Fitting a minibinder to an AraC family regulator

The chemical problem at this site was one of mixed surfaces. Our target, an AraC family transcriptional regulator from Cyanophyceae, presented aliphatic side chains alongside arginines and histidines. Hydrocarbon is best kept away from water, whereas charged and polar groups are costly to bury without a partner, and one small binder had to accommodate both.

The target sequence, possibly a single domain of the protein, was: MKPKTIEKIYEARARLVAQLESPPSVLELAQQVGLCDRTLRRGFRELFGTSVIGYLTQQRLYQAKDLLSQGNYTVAEVANNVGYSHLGHFSAAFRKQFGVSPKQWMLSN

The starting binder, 69 residues long, was: DDDDEDDAIRYLKKKASKNLDKILKKAEDDDDDDIQAAKIAIALVNGETVDDADSAFLQTYINFNFPAD

Predicted structure:
């Protein structure tokens, strides 16, 4: 992969992480960094070992885990803060990633 | 506060039905996310129950690839 393309993929990651609650669409993200959709998707798999959606989900859940550990937010507030509009969807994704529900995590930490 | 799940499933079924042809066309390129989204979308359109993890994935997929107008 060309060095300029690598730089653009890292920029795309930074833009995605800066907007976890309300991320740009895949088309918007690719346009913002000057890549086509296919190059962006391939670059995430090559550099980060996952799809763009997989990366977004992983980062949202890591941020959610940190927020829950702070003890200042309800589970519903954390879900909204990281971009889940549906608590059931958030809880299922969190359990899949970390093996416990968000409530169980919050009570243990 | 739990009533949002029924609305979420109804909304997701509408979005899956609306975008099914596009999702299926994208899945022809053998992308794992597109294939997974196609499987879940087909299940929803056929009236099958999908688990919350699959619903969460499809919702994220649709928002990312087919944003609201």
């Amino acid at each position: 992969m060309k060095p300029k393309t690598i730089e653009k993929i890292y920029e795309a990651r930074a833009r995605l992480v800066a907007q976890l609650e309300s991320p740009p669409s895949v088309l918007e993200l690719a346009q913002q960094v000057g890549l086509c959709d296919r190059t962006l998707r391939r670059g995430f798999r090559e550099l980060f070992g996952t799809s763009v959606i997989g990366y977004l989900t992983q980062q949202r859940l890591y941020q959610a885990k940190d927020l829950l550990s702070q003890g200042n937010y309800t589970v519903a507030e954390v879900a909204n803060n990281v971009g889940y509009s549906h608590l059931g969807h958030f809880s299922a994704a969190f359990r899949k990633q970390f093996g416990v529900s968000p409530k169980q995590w919050m009570l243990s930490n | 506060d739990d009533d949002d799940e029924d609305d979420a499933i109804r909304y997701l079924k509408k979005k899956a039905s609306k975008n099914l042809d596009k999702i299926l066309k994208k899945a022809e390129d053998d992308d794992d996310d597109d294939i997974q989204a196609a499987k879940i979308a087909i299940a929803l359109v056929n009236g099958e129950t999908v688990d919350d993890a699959d619903s969460a994935f499809l919702q994220t997929y649709i928002n990312f690839n087919f944003p609201a107008d």

Every structure and every effect on binding here was a computed prediction, and none was measured.

In the starting model, the binder's third helix laid Tyr61 and Phe64 against the target surface around Ile53, and Ser55 and Ala56 against the target's His89. The binder's Asp29 and Asp31 formed salt bridges with the target's Arg38 and Arg41, respectively, while its Asp33 hydrogen-bonded to the target's Ser51. Each mutant was made from the best design so far, the incumbent, and compared with it. All substitutions were in the binder.

1. Applied to the starting binder, Y61S with F64I was predicted to be detrimental to binding. The binder's Tyr61 had rested on the target's Ile53, and Phe64 had covered the target's Ser25, Val26, Val52 and Ile53, with a backbone hydrogen bond to Val26. The mutant could not be placed reliably, so its contacts were unknown. Removing two aromatic rings plausibly left too little nonpolar surface, though the blame could not be divided.

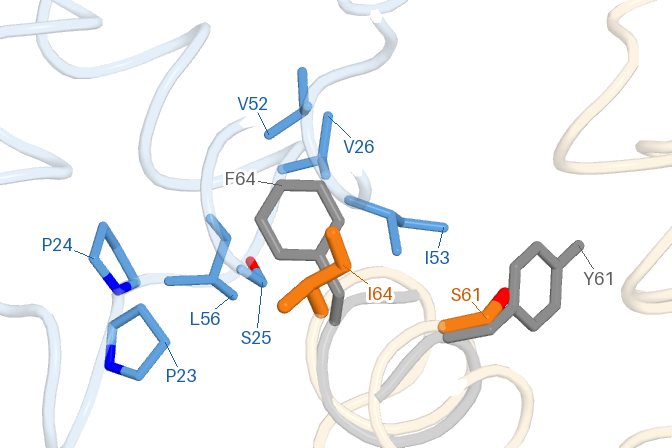
Y61S and F64I near the target's Ser25, Val26, Val52 and Ile53, with old side chains in gray, new ones in orange and target residues in blue. Only one of the repeated predictions is pictured each time, with dashes for its possible hydrogen bonds; some don't hold up in repeat predictions, and the text doesn't count them.

2. The mutant carrying D33F and Q59L was predicted to be a much weaker binder than the incumbent. Asp33, in the binder's second helix, had hydrogen-bonded to the target's Ser51, and Gln59, in the third, had only grazed the target's His89. Again no dependable binding arrangement emerged. A phenylalanine side chain cannot replace that hydrogen bond, which made position 33 the likelier suspect.

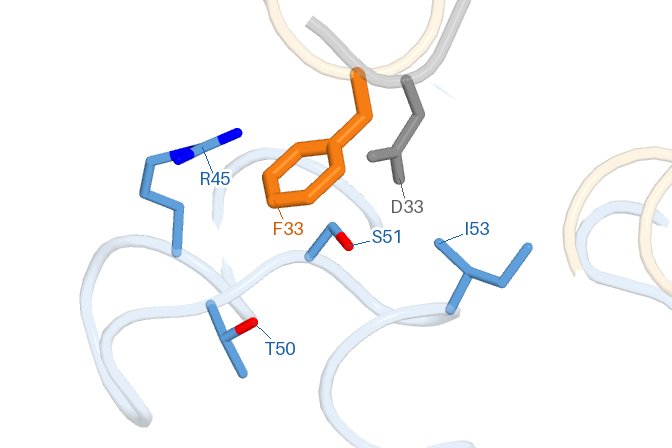
D33F beside the target's Arg45, Ser51 and Ile53.

3. For A53M with F64I, predicted affinity stayed about level. The binder's Met53 lay against the target's Ala92, Ala93 and Lys96, which alanine had scarcely reached. Ile64 met the target's Pro23, Ser25 and Leu56 but gave up Val26, Val52, Ile53 and the backbone hydrogen bond. Elsewhere, the binder's Asp32 gained a salt bridge to the target's Arg45, and its Pro67 left the target's Ser25. Gains and losses may have cancelled, and the starting design remained the incumbent.

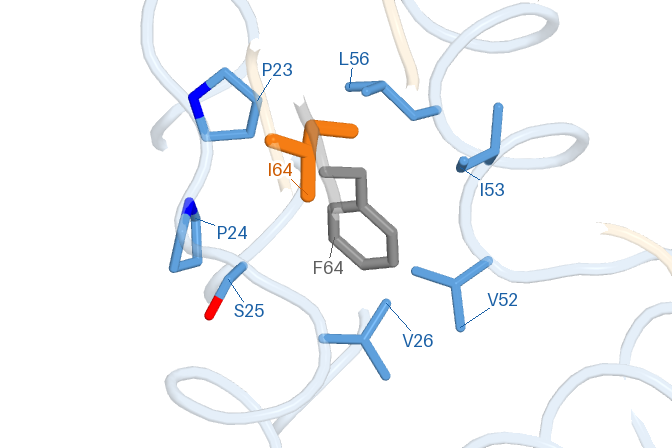
F64I among the target's Pro23, Ser25, Val26 and Leu56.

4. The binder bearing F64L alone was predicted to stick to the target far better than the incumbent. Leu64 nestled against the target's Pro23, Ile53 and Leu56 and kept the backbone hydrogen bond to Val26. The binder's Phe57 and Thr60 also settled onto that Ile53, and its Asp52 onto the target's Gly88. Leucine apparently combined isoleucine's reach toward Pro23 and Leu56 with the backbone pairing that phenylalanine allowed, seating the helix better. This mutant became the incumbent.

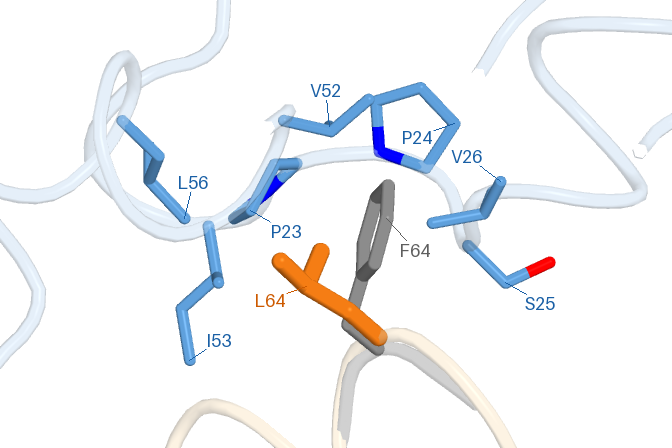
F64L among the target's Pro23, Val26, Ile53 and Leu56.

5. Introducing D1S and F57W gave a predicted improvement in binding. The binder's first residue made no lasting contact as either aspartate or serine. In the third helix, Trp57 leaned on the target's Ile53 as phenylalanine had, while the binder's Asp52 drew back from the target's Gly88. The larger indole may have covered the isoleucine more fully, but neither substitution was tested alone. Both were carried forward.

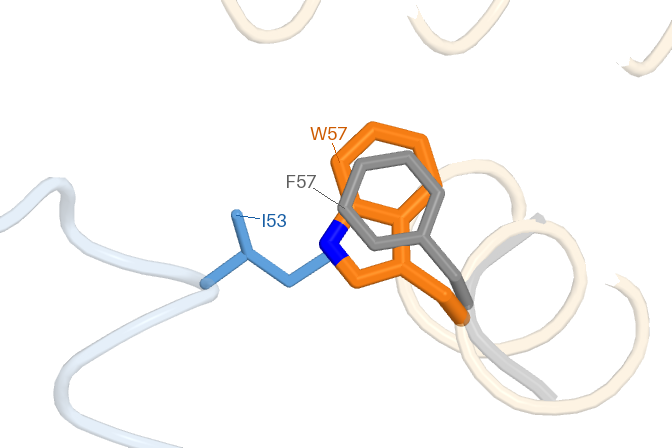
F57W next to the target's Ile53.

6. Applied to this new incumbent, D32P was predicted to be neutral for binding. Asp32, early in the binder's second helix, had been at the fringe of the target's Arg45, and proline sat more closely against it. Proline is often tolerated at the start of a helix, and this particular negative charge seemed dispensable. The substitution was not kept.

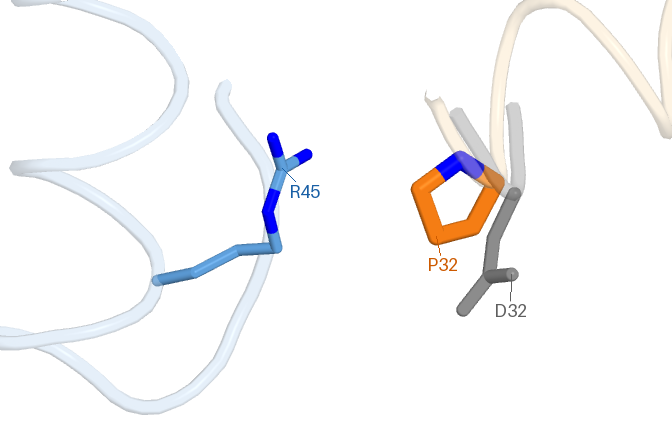
D32P next to the target's Arg45.

7. The K26Y mutant was the weaker predicted binder of the two when set against the incumbent. Neither lysine nor tyrosine at this position in the binder's first helix made persistent contact with the target, so the contacts did not explain the loss. An effect on the binder's own fold was possible.

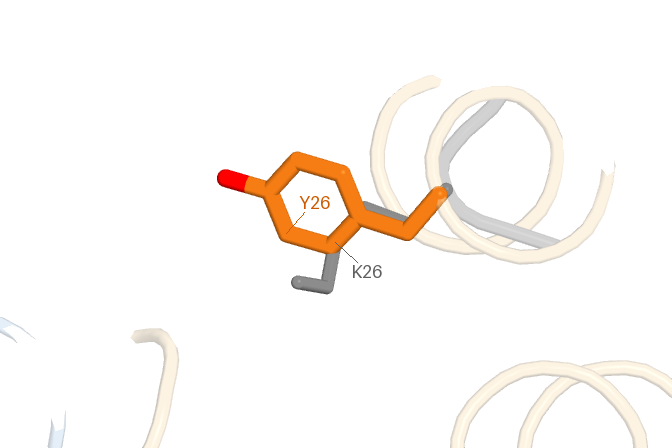
K26Y, with no target residue close enough to be drawn.

8. For D52L with S55Q, predicted affinity rose. The binder's Leu52, like the aspartate before it, only skimmed the target's Gly88, His89 and Ala92. Gln55 kept serine's contact with that histidine and added a hydrogen bond to it. The longer amide may have suited the imidazole, or removing a charge beside a small, largely nonpolar patch may have helped. The pair entered the incumbent together.

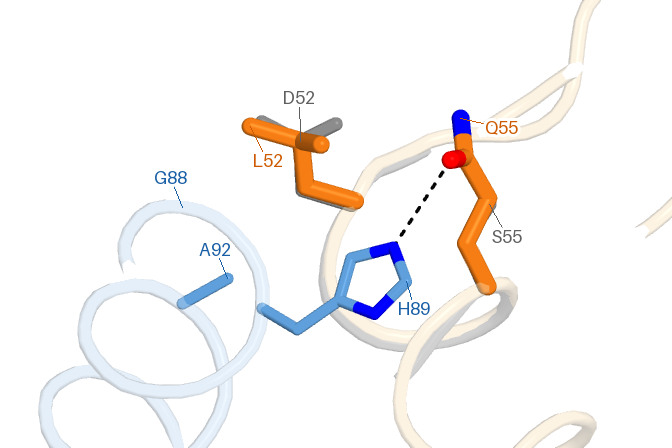
D52L and S55Q facing the target's Gly88, His89 and Ala92.

9. The binder bearing L52D and A56D was predicted to hold the target far less well than the incumbent. Position 52 stayed peripheral on returning to aspartate. The binder's Ala56 had sat against the target's His89; Asp56 kept that contact and also touched and hydrogen-bonded to the target's Tyr84. The new bond probably failed to repay the cost of stripping water from a carboxylate, although the reversion at 52 could have contributed.

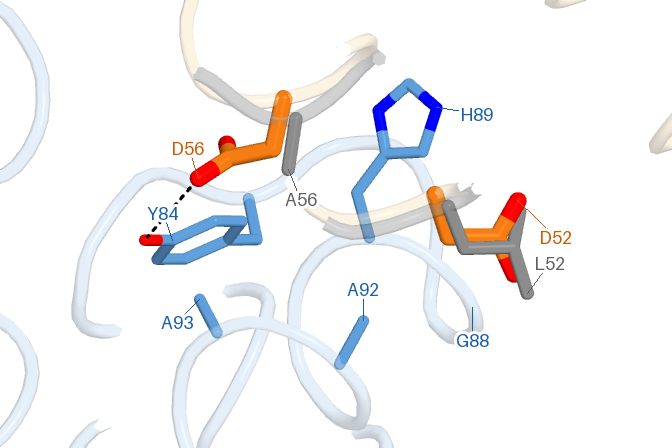
L52D and A56D near the target's Tyr84, Gly88, His89 and Ala92.

10. Introducing A43M and Q59F produced no real shift in predicted binding. Position 43, in the binder's second helix, stayed clear of the target with either side chain. Phe59 spread across the target's Ser85, His86 and His89, where glutamine had merely brushed His89. The added contact brought no evident benefit, and neither substitution was retained.

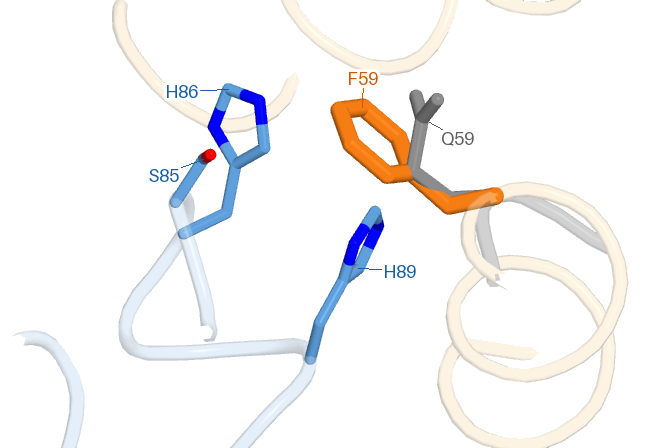
Q59F beside the target's Ser85, His86 and His89.

11. Applied together, D2P and Q59F were predicted to be neutral for binding. Neither aspartate nor proline at the binder's second position engaged the target, and Phe59 again lay against the target's His86 and His89. The same result with a different remote partner suggested that a ring on this polar edge gained little. The incumbent stood.

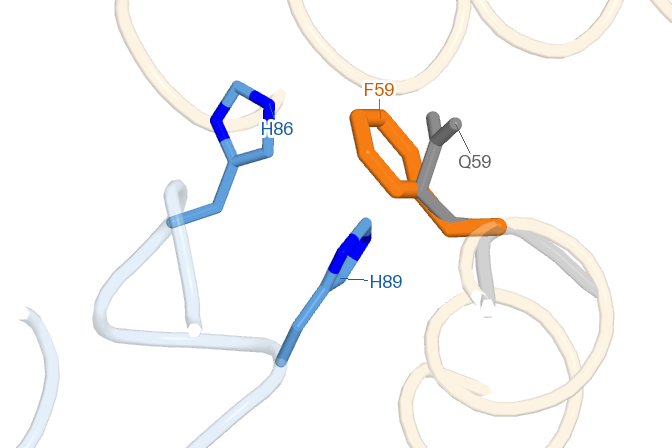
Q59F beside the target's His86 and His89.

12. The mutant with D31R and D32I was computed to be much the weaker binder. In the incumbent, the binder's loop residue Asp31 formed salt bridges with the target's Arg41 and Arg45. Arg31 paired with the target's Asp37 instead, but brought positive charge close to the target's Arg38 and Arg41, while Ile32 lost the faint contact with Arg45. A new hydrogen bond from the binder's Asn65 to that Arg41 did not compensate. Since position 32 had tolerated proline, the charge reversal was the more probable cause.

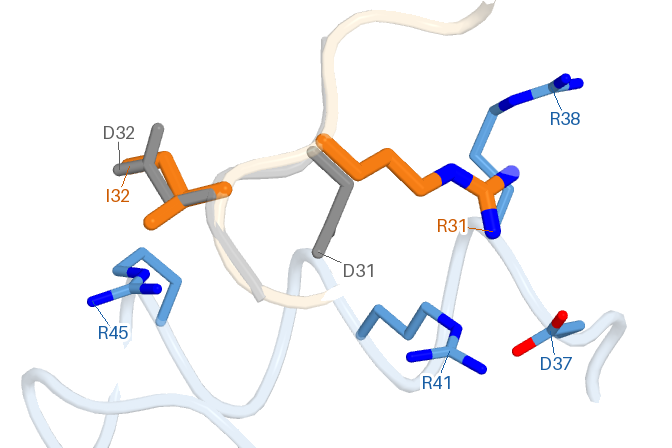
D31R and D32I near the target's Asp37, Arg38, Arg41 and Arg45.

13. For D33N with Q55H, predicted affinity fell steeply. By now the binder's Asp33 made a salt bridge to the target's Arg45, hydrogen-bonded to Ser51 and touched Ile53; asparagine kept only the bond to Ser51. His55 replaced glutamine's interactions with the target's His89 by a hydrogen bond involving the backbone. The binder gained contacts around the target's histidines, but its Trp57 and Pro67 lost theirs with the target's Ile53 and Ser25. Losing the charge may have loosened the fit, though His55 could have shared responsibility.

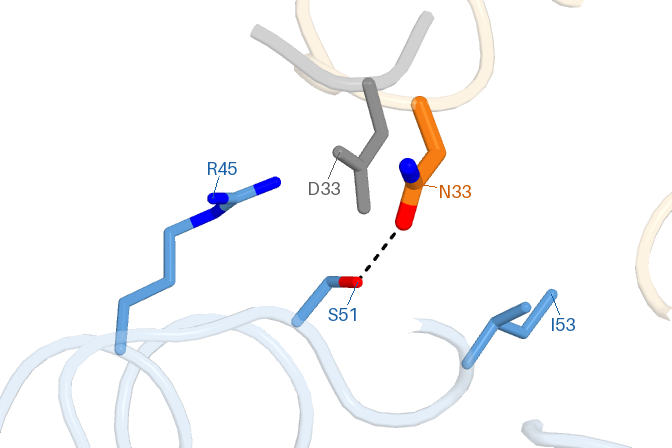
D33N beside the target's Arg45, Ser51 and Ile53.

14. The binder bearing A56D and W57V was expected to stick far worse than the incumbent. Asp56 again added a hydrogen bond with the target's Tyr84 to alanine's contact with His89. Val57 abandoned the target's Ile53, which tryptophan had covered, and only just reached the target's Lys96. The binder's Asp33 also slipped off that isoleucine. A confined charge and lost hydrophobic cover were both plausible causes, and neither was isolated.

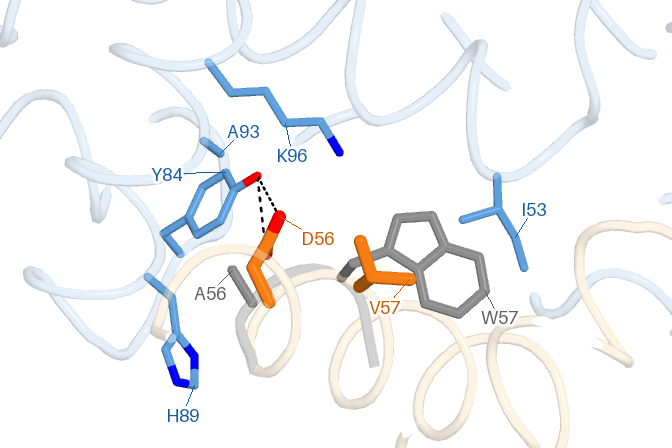
A56D and W57V near the target's Ile53, Tyr84, His89 and Lys96.

15. Introducing D33Q and L52Y brought a large decline in predicted binding. The binder's Gln33 touched and hydrogen-bonded to the target's Ser51, but lacked aspartate's hold on Arg45 and Ile53. Tyr52 pressed against the target's His86, Gly88 and His89, making closer contact than leucine had. Its bulk may have interfered, but this was another neutral replacement for Asp33 accompanying a heavy loss, which pointed toward the carboxylate.

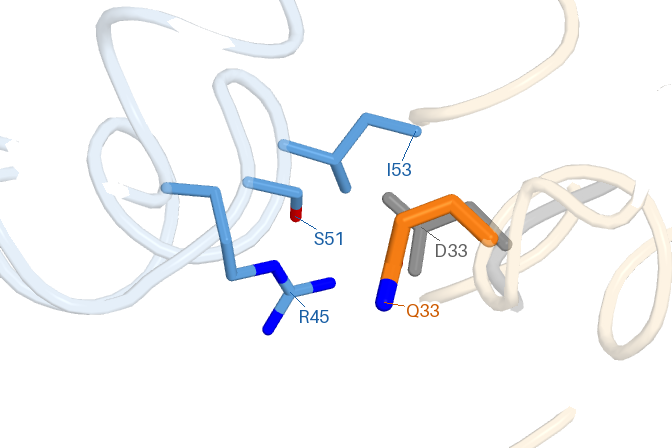
D33Q beside the target's Arg45, Ser51 and Ile53.

16. Applied to the incumbent, Q55S with L64F was predicted to be detrimental. The restored Ser55 both touched and hydrogen-bonded to the target's His89, so that bond did not require glutamine. Phe64 kept the backbone hydrogen bond but moved away from the target's Pro23 and Leu56, back toward Ser25, Val26 and Val52. The binder's Asp33 also lost the target's Ile53. Given the earlier result for F64L alone, giving up leucine probably accounted for much of the decline.

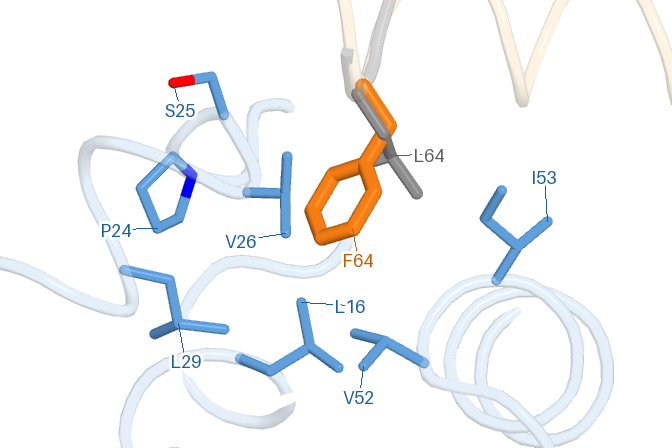
L64F among the target's Ser25, Val26, Val52 and Ile53.

The best design overall was therefore mutant 8, carrying D1S, D52L, S55Q, F57W and F64L. Its interface was modelled with confidence, and it was predicted to bind far better than the starting design.

Its sequence was: SDDDEDDAIRYLKKKASKNLDKILKKAEDDDDDDIQAAKIAIALVNGETVDLADQAWLQTYINLNFPAD

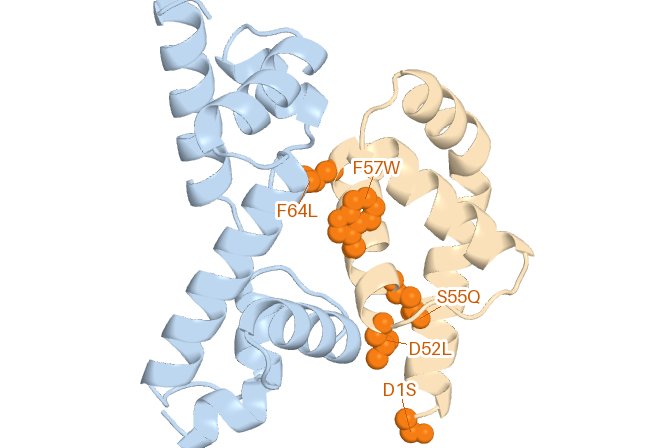
The final complex, with the target in pale blue, the binder in pale orange and side chains that differ from the start as orange spheres.

What, then, did this target want? Above all, the predictions favored leucine at binder position 64, fitted against the target's Pro23, Ile53 and Leu56 with its backbone bonded to Val26. The binder's Trp57, Thr60 and Tyr61 completed the cover over that isoleucine, and mutants that shrank either aromatic residue fared worse. Facing the target's Arg41, Arg45 and Ser51, the predictions favored aspartates at binder positions 31 and 33. Around the target's His89, they favored a small, uncharged residue at 56 and a hydrogen-bonding side chain at 55, best seen as glutamine paired with Leu52.

They argued against positive charge at 31, neutral replacements at 33 and aspartate at 56, although each was tested only alongside another substitution, and against tyrosine at 26. Extra contact at 32 or 59 earned nothing. On this surface, the predictions favored a well-fitted nonpolar core flanked by complementary charge over simply touching more of the target.